Mutational analysis of a minibinder against a Flavobacteriales ATPase

The target was an ATPase from a Flavobacteriales bacterium.

Target sequence: MASKIRLPMKMVITGPECSGKTTLSKKIADYFHVKRNLEYARFYLNKLTREYKKNDLLHIAKKQLISEIDCKILDTDLITIKIWSEYKYGDCHHWIKDQIVKQQNENRVYLLCKPDIKWEADKLREHPFSRNILYELYEKELNTLNHEYYVVDKNNPIKFYKKYLD

Starting binder sequence: QPVDYENLTEAEARRRFLAHLREKRRMLAEARRAGDTPETRSRIAALETILEIFERWERNNLYKEYFEGYPDFFGGN

Here is the predicted structure of the unmutated complex.
């Protein structure tokens, strides 16, 4: 197959809620002294005084894309917003989809967080399938877009991820 | 008062889950009626993927589990 031009790499931490994404992204960025992009949606929605709508997801997506430009570690990216929009509205603004298609030409490596029910469920007995719905959507999307991704094993030390940071 | 999704009875969870499933089915029917374009084919594909997952959960009676891990990515309104 054809040789790949080496582009600046971004590592994207993705996965369903309560999967440890933010904690992992922070630990990796701190350990390797690289810039991390935060999830803009939390900031925006915490200030919103009305119900959010589909166009609010477009606004969030545009801000997220701008803020990630200079970052090496991303706490989610546009794929999360696409899944969110499709799940909630059955649709996603074409601009978001267009940017995701363009990003297939970038050097992005995905770390997909799978919630470990055993960690949270010692006393609460959470069923693994509630997060598996979302995990299935993430995995299907990453495969459809032909992105390189790895399922996170939370037992791995942070230094393990050095091999993906080139 | 907001719904306490962590403490639903099984019957209440089933009723609410089925309402979510019906809403996804409604969205798919609407997309199919909107005409045959690349855009509507994309919407249909996304909704069919979501529905396949929901229907597997229905077959396994995973009603309360759906709400215990309900994906409110950014907090409920």
């Amino acid at each position: 197959m054809a040789s790949k031009i080496r582009l600046p790499m971004k590592m994207v931490i993705t996965g369903p809620e309560c999967s440890g994404k933010t904690t992992l992204s922070k630990k990796i960025a701190d350990y390797f002294h690289v810039k991390r992009n935060l999830e803009y949606a939390r900031f925006y929605l915490n200030k919103l005084t009305r119900e959010y709508k589909k166009n609010d997801l477009l606004h969030i997506a545009k801000k997220q894309l701008i803020s990630e430009i200079d970052c090496k570690i991303l706490d989610t990216d546009l794929i999360t917003i696409k899944i969110w929009s499709e799940y909630k509205y059955g649709d996603c603004h074409h601009w978001i989809k267009d940017q995701i298609v363009k990003q297939q030409n970038e050097n992005r490596v995905y770390l997909l967080c799978k919630p470990d029910i055993k960690w949270e469920a010692d006393k609460l007995r959470e069923h693994p399938f509630s997060r598996n719905i979302l995990y299935e959507l993430y995995e299907k999307e990453l495969n459809t877009l032909n992105h390189e991704y790895y399922v996170v094993d939370k037992n791995n030390p942070i230094k393990f991820y050095k091999k993906y940071l080139d | 008062q907001p719904v306490d999704y962590e403490n639903l009875t099984e019957a209440e969870a089933r009723r609410r889950f089925l309402a979510h499933l019906r809403e996804k089915r409604r969205m798919l029917a609407e997309a199919r009626r909107a005409g045959d374009t690349p855009e509507t084919r994309s919407r249909i594909a996304a909704l069919e993927t979501i529905l396949e997952i929901f229907e597997r959960w229905e077959r396994n009676n995973l009603y309360k589990e759906y709400f215990e891990g309900y994906p409110d990515f950014f907090g409920g309104n």

Nothing was assayed, and all structures and effects on binding are the predictions of a model.

The first variant combined Thr37→Ser with Arg43→Lys and was a predicted gain for binding. In binder helix 2, Arg43 had rested against target Asp91, whereas Lys43 reached both Gly90 and Asp91 in a shifted pose, keeping a positive charge beside the acidic residue. Binder Trp57 also gained a hydrogen bond to target Glu136. Loop position 37 made no lasting contact in either form, so lysine was the likelier contributor, although it was not tested alone. This variant became the parent sequence, the best design so far and the basis for further mutations.

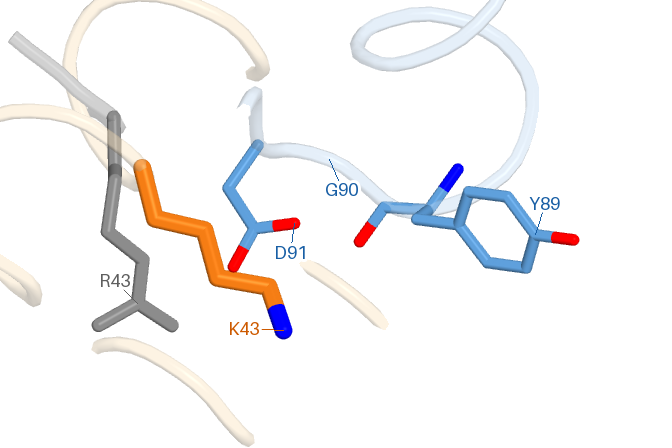
Arg43→Lys beside target Tyr89, Gly90 and Asp91, with the old side chain in gray, the new one in orange and target residues in blue. Throughout, dashed lines are the polar contacts of just the one model drawn; the text follows the consensus of the predictions, so the two can differ.

Arg56→Tyr with Glu68→Thr rendered the binder far less potent in the model. Arg56 in helix 2 had formed a salt bridge with target Glu136, and binder loop residue Glu68 had hydrogen-bonded to target Asn132. The variant could not be placed reliably on the target. Tyrosine lacks the charge and threonine the reach of the residue it replaced, so both links may have been lost.

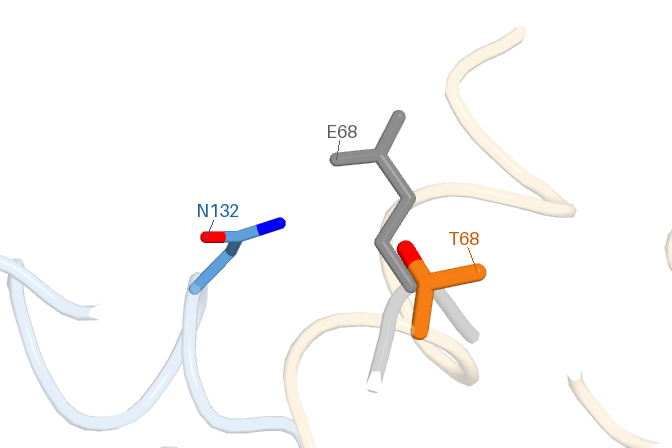
Glu68→Thr near target Asn132, with the variant overlaid on the parent pose.

Applied to the same parent sequence, Glu52→Asp and Phe74→Trp were predicted to be strongly detrimental. Shortening residue 52 in helix 2 removed a marginal contact with target Lys140. Binder loop residue 74 left target Pro128 for Glu39, Ala41, Leu45, Leu57 and Trp84, while binder Ser42 lost its hydrogen bond to target Lys97. Accommodating the larger ring may have drawn the binder away from more useful contacts.

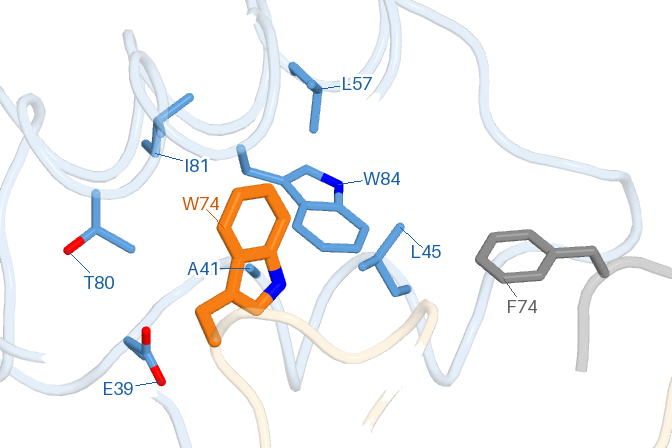
Phe74→Trp among target residues including Ala41, Leu45 and Trp84, with the parent overlaid on the new pose.

With Met27→Gln and Lys43→Gln engineered in, the binder was expected to be a much looser partner. Met27 in helix 1 had lain against target Tyr89, next to the Gly90 and Asp91 covered by binder Lys43. No dependable binding mode emerged, plausibly because this target loop lost a hydrophobic neighbor and a complementary charge at once.

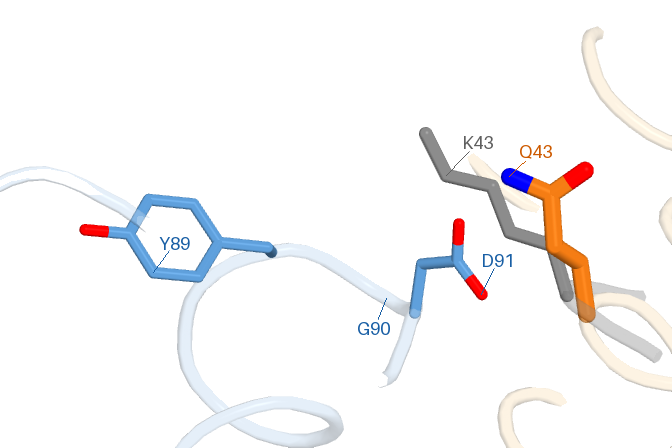
Lys43→Gln beside target Tyr89, Gly90 and Asp91.

Per the model, Ala46→Thr with Tyr70→Phe probably enhanced recognition of the target. In helix 2, Thr46 kept the contact with target Glu86 and added Gly90. Binder loop residue Phe70 retained target Pro128 and Phe129 and added Ser130 as the pose adjusted. A slightly larger side chain at 46 and a less polar ring at 70 may each have fitted more closely, but their effects were not separated. Both were carried forward.

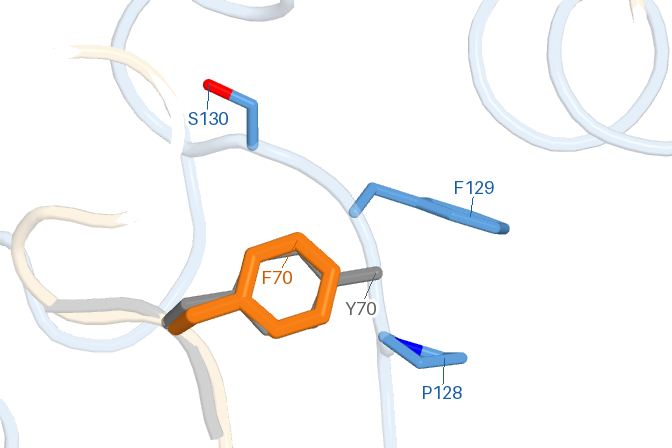
Tyr70→Phe beside target Pro128, Phe129 and Ser130.

The variant carrying Pro71→Val and Gly76→Tyr fell far below the updated parent sequence in predicted binding. In the binder's C-terminal loop, Pro71 had sat against target Trp119 and Pro128, whereas Val71 met Cys18. Residue 76 merely traded a glancing contact with target Ala121 for one with Glu51. Binder Glu68 lost its hydrogen bond to target Asn132, suggesting that the loop's shape depended on proline's rigidity, glycine's freedom or both.

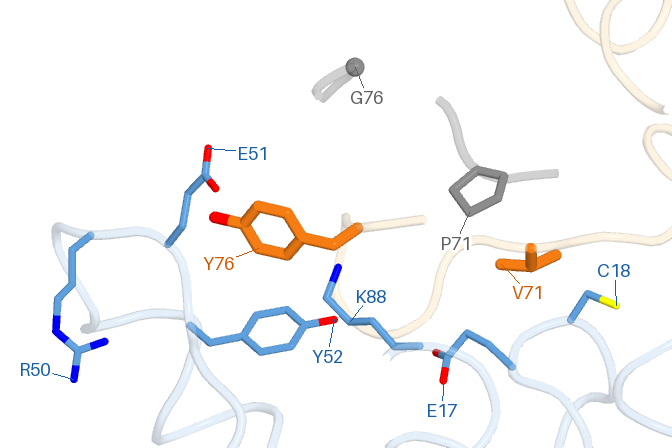
Pro71→Val and Gly76→Tyr near target residues including Cys18 and Glu51, with the parent overlaid on the new pose.

Trp57→Tyr with Asn60→Glu, both in helix 2, amounted to a computed gain for binding. Tyr57 gave up tryptophan's contact with target Asn132 but preserved the packing against Ile133 and the hydrogen bond to Glu136. Binder Phe54 now also reached target Ile133, while binder Ile50 left target Tyr87. The smaller ring may have let the helix settle around Ile133. Residue 60 had no persistent contact, though an effect of its new charge could not be excluded. Both mutations entered the parent sequence.

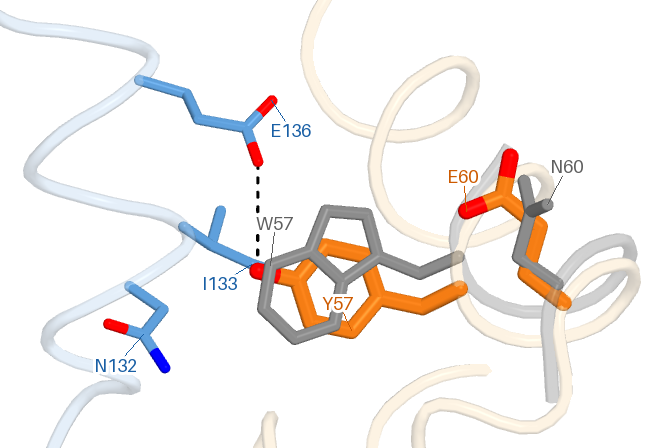
Trp57→Tyr and Asn60→Glu with target Asn132, Ile133 and Glu136.

Lys43→His with Glu65→Leu left the binder with much lower predicted potency. Lys43 had hydrogen-bonded to the backbone of target Tyr89 while contacting Gly90 and Asp91, and the backbone of Glu65 in binder helix 3 had bonded to target Asn132. The model found no convincing placement for the variant. Histidine, shorter and mostly uncharged, was probably a poor substitute for lysine, although leucine could also have contributed.

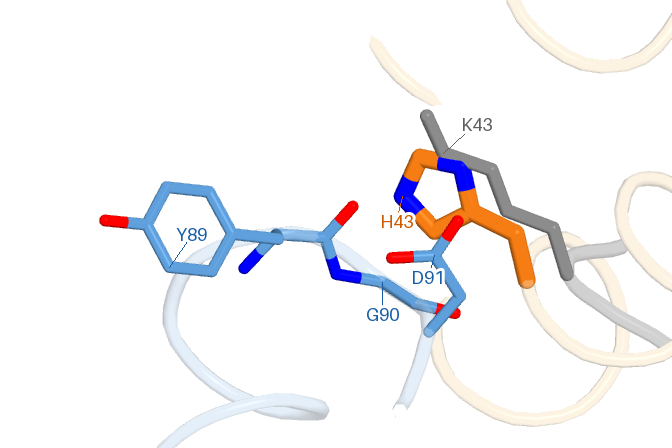
Lys43→His near target Tyr89, Gly90 and Asp91, with the variant overlaid on the parent pose.

Introduced together, Met27→Arg and Pro71→Glu were predicted to be highly detrimental to binding. Residue 27 exchanged packing against target Tyr89 for a hydrogen bond to the backbone of Lys88. Binder residue 71 left target Pro128 and only grazed Cys18. Two nonpolar contacts had thus given way to charged side chains, and the new bond apparently did not compensate.

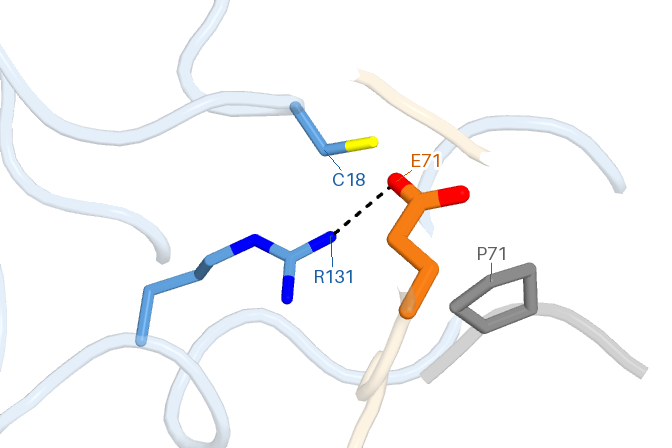
Pro71→Glu near target Cys18 and Arg131, with the parent overlaid on the new pose.

Building Pro71→Asn and Asp72→Arg into the C-terminal loop gave a far looser modelled partner. Asn71 bonded to target Glu17 and lay against Trp84 instead of Pro128, while residue 72 still had no stable contact. As the binder moved, it gained hydrogen bonds elsewhere, but its Ser42 lost the bond to target Lys97 and its Lys43 the contact with target Asp91. Changes in the loop thus seemed able to unseat helix 2.

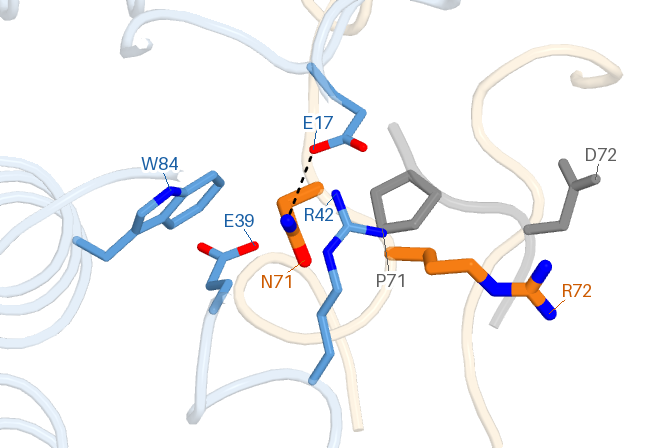
Pro71→Asn and Asp72→Arg near target Glu17, Glu39, Arg42 and Trp84, with the parent overlaid on the new pose.

Lys24→Leu with Gly75→Tyr sharply reduced the binder's computed potency. Lys24 in helix 1 had both packed against target Tyr87 and hydrogen-bonded to its backbone, a bond that leucine's side chain cannot make. Binder Gly75 had made no sustained contact, though a bulky ring there might have altered the loop. The variant's position on the target was too uncertain to distinguish these explanations.

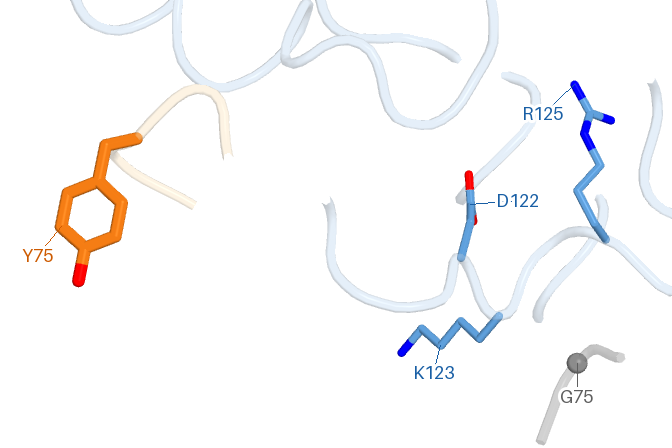
Gly75→Tyr near target Asp122, Lys123 and Arg125, with the variant overlaid on the parent pose.

The mutations Lys24→Met and Ile53→Met were predicted to be very unfavorable for binding. Met24 lacked the backbone hydrogen bond and only brushed target Tyr87. In helix 2, Met53 contacted target Ile133, Glu136 and Leu137, just as isoleucine had. Loss of the lysine amine would account for both variants at position 24, although a more flexible side chain at 53 may also have carried a cost.

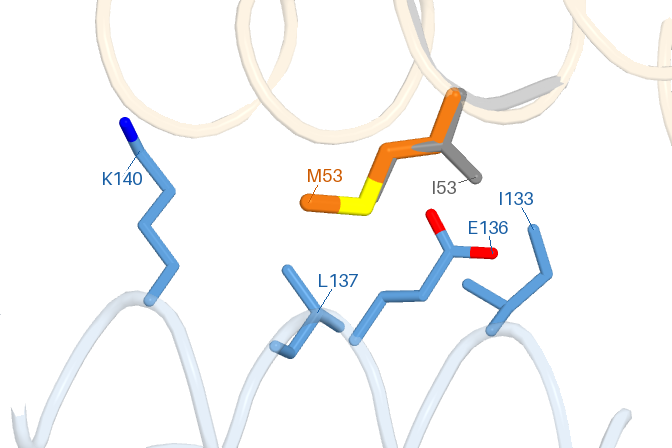
Ile53→Met beside target Ile133, Glu136, Leu137 and Lys140.

With Ile50→Leu and Phe54→Tyr in helix 2, the binder was expected to hold the target much more loosely. Leu50 kept target Leu137 and added Tyr87. Binder Tyr54 retained target Tyr87 and Ile133 and formed a hydrogen bond to the former. These gains did not explain the result, though the accompanying shift cost binder Lys24 its packing against target Tyr87.

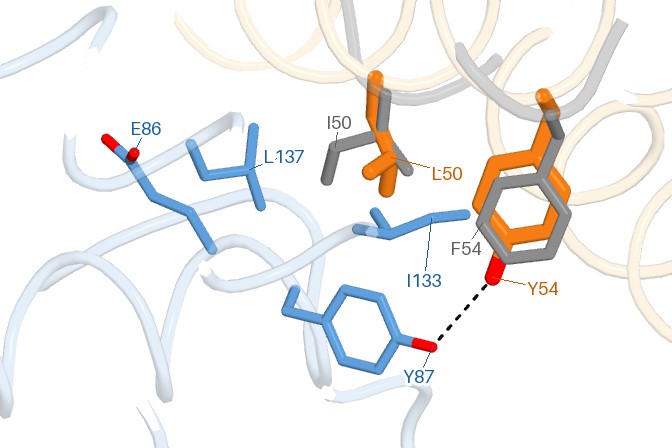
Ile50→Leu and Phe54→Tyr with target Glu86, Tyr87, Ile133 and Leu137.

According to the model, the loop mutations Glu6→Gln and Glu68→Asn probably impaired recognition. Residue 6 stayed peripheral, skimming target Trp119 instead of Lys118. Residue 68 lost its hydrogen bond to target Asn132 and scarcely reached Arg131, perhaps because asparagine is shorter and uncharged. Binder Ser42 and Lys43 also lost their hydrogen bonds to the target.

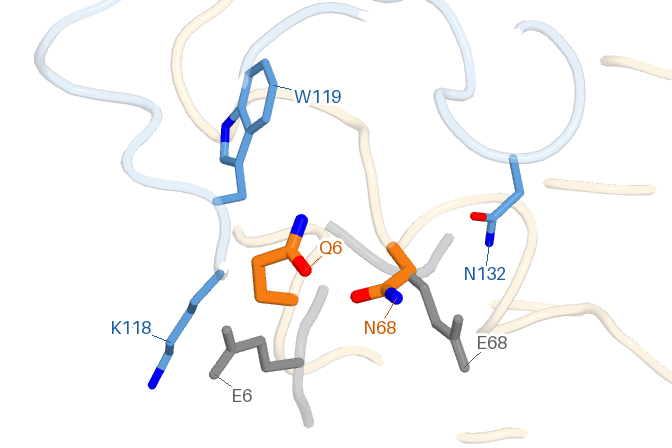
Glu6→Gln and Glu68→Asn with target Lys118, Trp119 and Asn132.

The variant bearing Leu47→Asn and Tyr57→Asn greatly underperformed the parent sequence in modelled binding and adopted a different pose. Residue 47 replaced packing against target Gly90 with a hydrogen bond to its backbone. Residue 57 lost target Ile133 and Glu136 and made only faint contact with Phe129. The small polar side chains probably left helix 2 with too little hydrophobic surface.

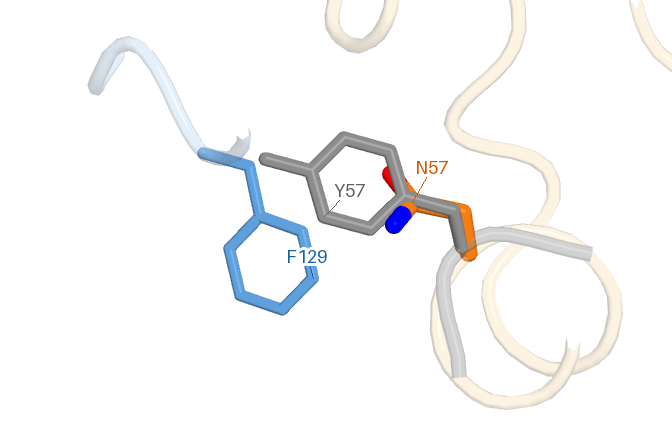
Tyr57→Asn near target Phe129, with the parent overlaid on the new pose.

Phe54→Leu with Glu68→Tyr was a large predicted loss for binding. Leu54 kept target Ile133 but no longer reached Tyr87, and binder Tyr68 bonded to target Asn132 through its own backbone instead of its side chain. Despite new contacts elsewhere, binder Ser42 and Lys43 lost their hydrogen bonds. Together with the Tyr54 variant, this was consistent with a preference for phenylalanine at 54, though neither variant isolated it.

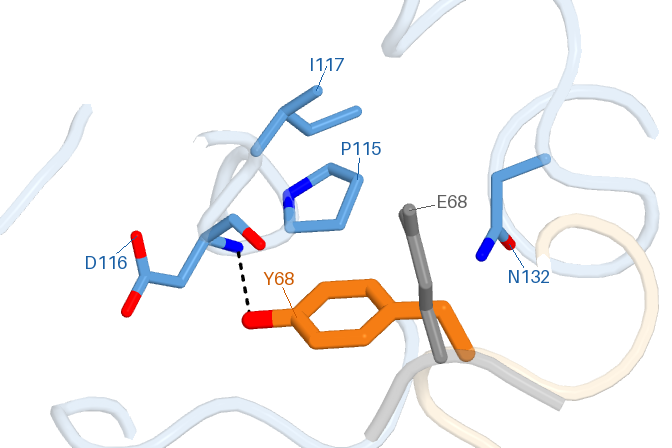
Glu68→Tyr near target Pro115, Asp116, Ile117 and Asn132, with the parent overlaid on the new pose.

Applied to the C-terminal loop, Glu68→Ile and Asn77→Asp were predicted to be severely detrimental. Ile68 could bond to target Asn132 only through its own backbone, and residue 77 had no regular contact before or after. Nearby, binder Tyr66 lost its backbone bond to target Ser130, and binder Phe70 left target Pro128. The glutamate side chain may have helped to hold this whole segment in place.

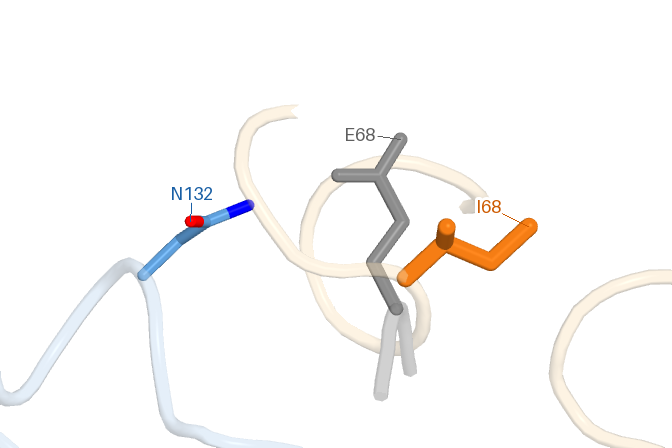
Glu68→Ile beside target Asn132.

With Ile50→Met and Phe74→Tyr engineered in, the binder was an essentially unchanged partner in the model. Residue 50 in helix 2 switched from target Leu137 to Tyr87, while binder loop residue 74 kept target Glu126 and added Arg125 and His127. These conservative mutations may each have been tolerated, or their effects may have cancelled. The parent sequence was retained.

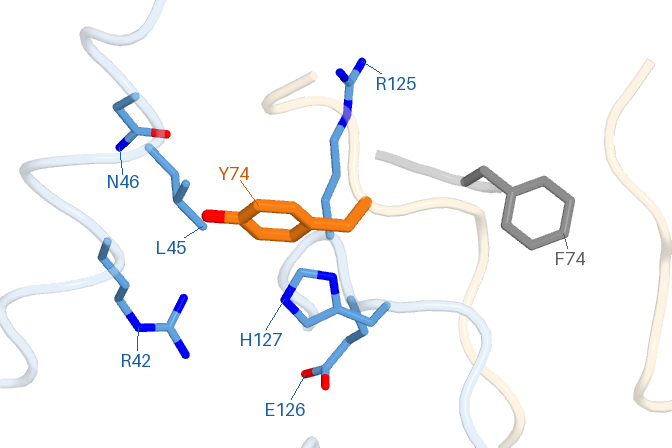
Phe74→Tyr near target residues including Arg125, Glu126 and His127, with the parent overlaid on the new pose.

The best design overall carried Thr37→Ser, Arg43→Lys, Ala46→Thr, Trp57→Tyr, Asn60→Glu and Tyr70→Phe. It was predicted to bind far better than the starting binder, and its interface was modelled with confidence.

Final binder sequence: QPVDYENLTEAEARRRFLAHLREKRRMLAEARRAGDSPETRSKIATLETILEIFERYERENLYKEYFEGFPDFFGGN

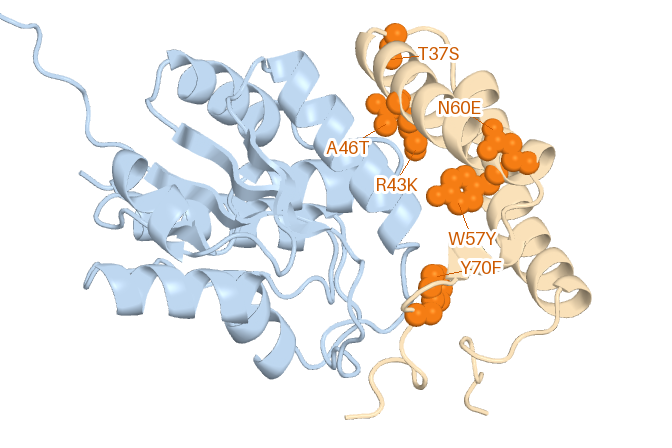
The final complex, with the target in pale blue, the binder in pale orange and side chains that differ from the start as orange spheres.

Because mutations were made in pairs, preferences at single positions remained inferences. The predictions favored a hydrophobic face on binder helix 2, with Ile50, Ile53 and Phe54 together covering target Tyr87, Ile133 and Leu137. At its edge, target Glu136 was met by the positive charge of binder Arg56 and by a hydrogen-bonding aromatic residue at 57, tyrosine in the best design. The target stretch from Glu86 to Asp91 was best served by binder lysines at 24 and 43 that bonded to its backbone, nonpolar Met27 and Leu47, and a compact Thr46. Against target Pro128 to Asn132, the favored binder residues were aromatic Tyr66 and Phe70, a hydrogen-bonding Glu68 and a rigid Pro71.

The predictions disfavored variants that removed the positive charge at binder position 24, 43 or 56, replaced Phe54, Glu68 or Pro71, made Met27 polar, or put asparagine at 47 and 57. Additional contacts from the C-terminal loop brought no predicted benefit when the established contacts of the helices were lost in exchange.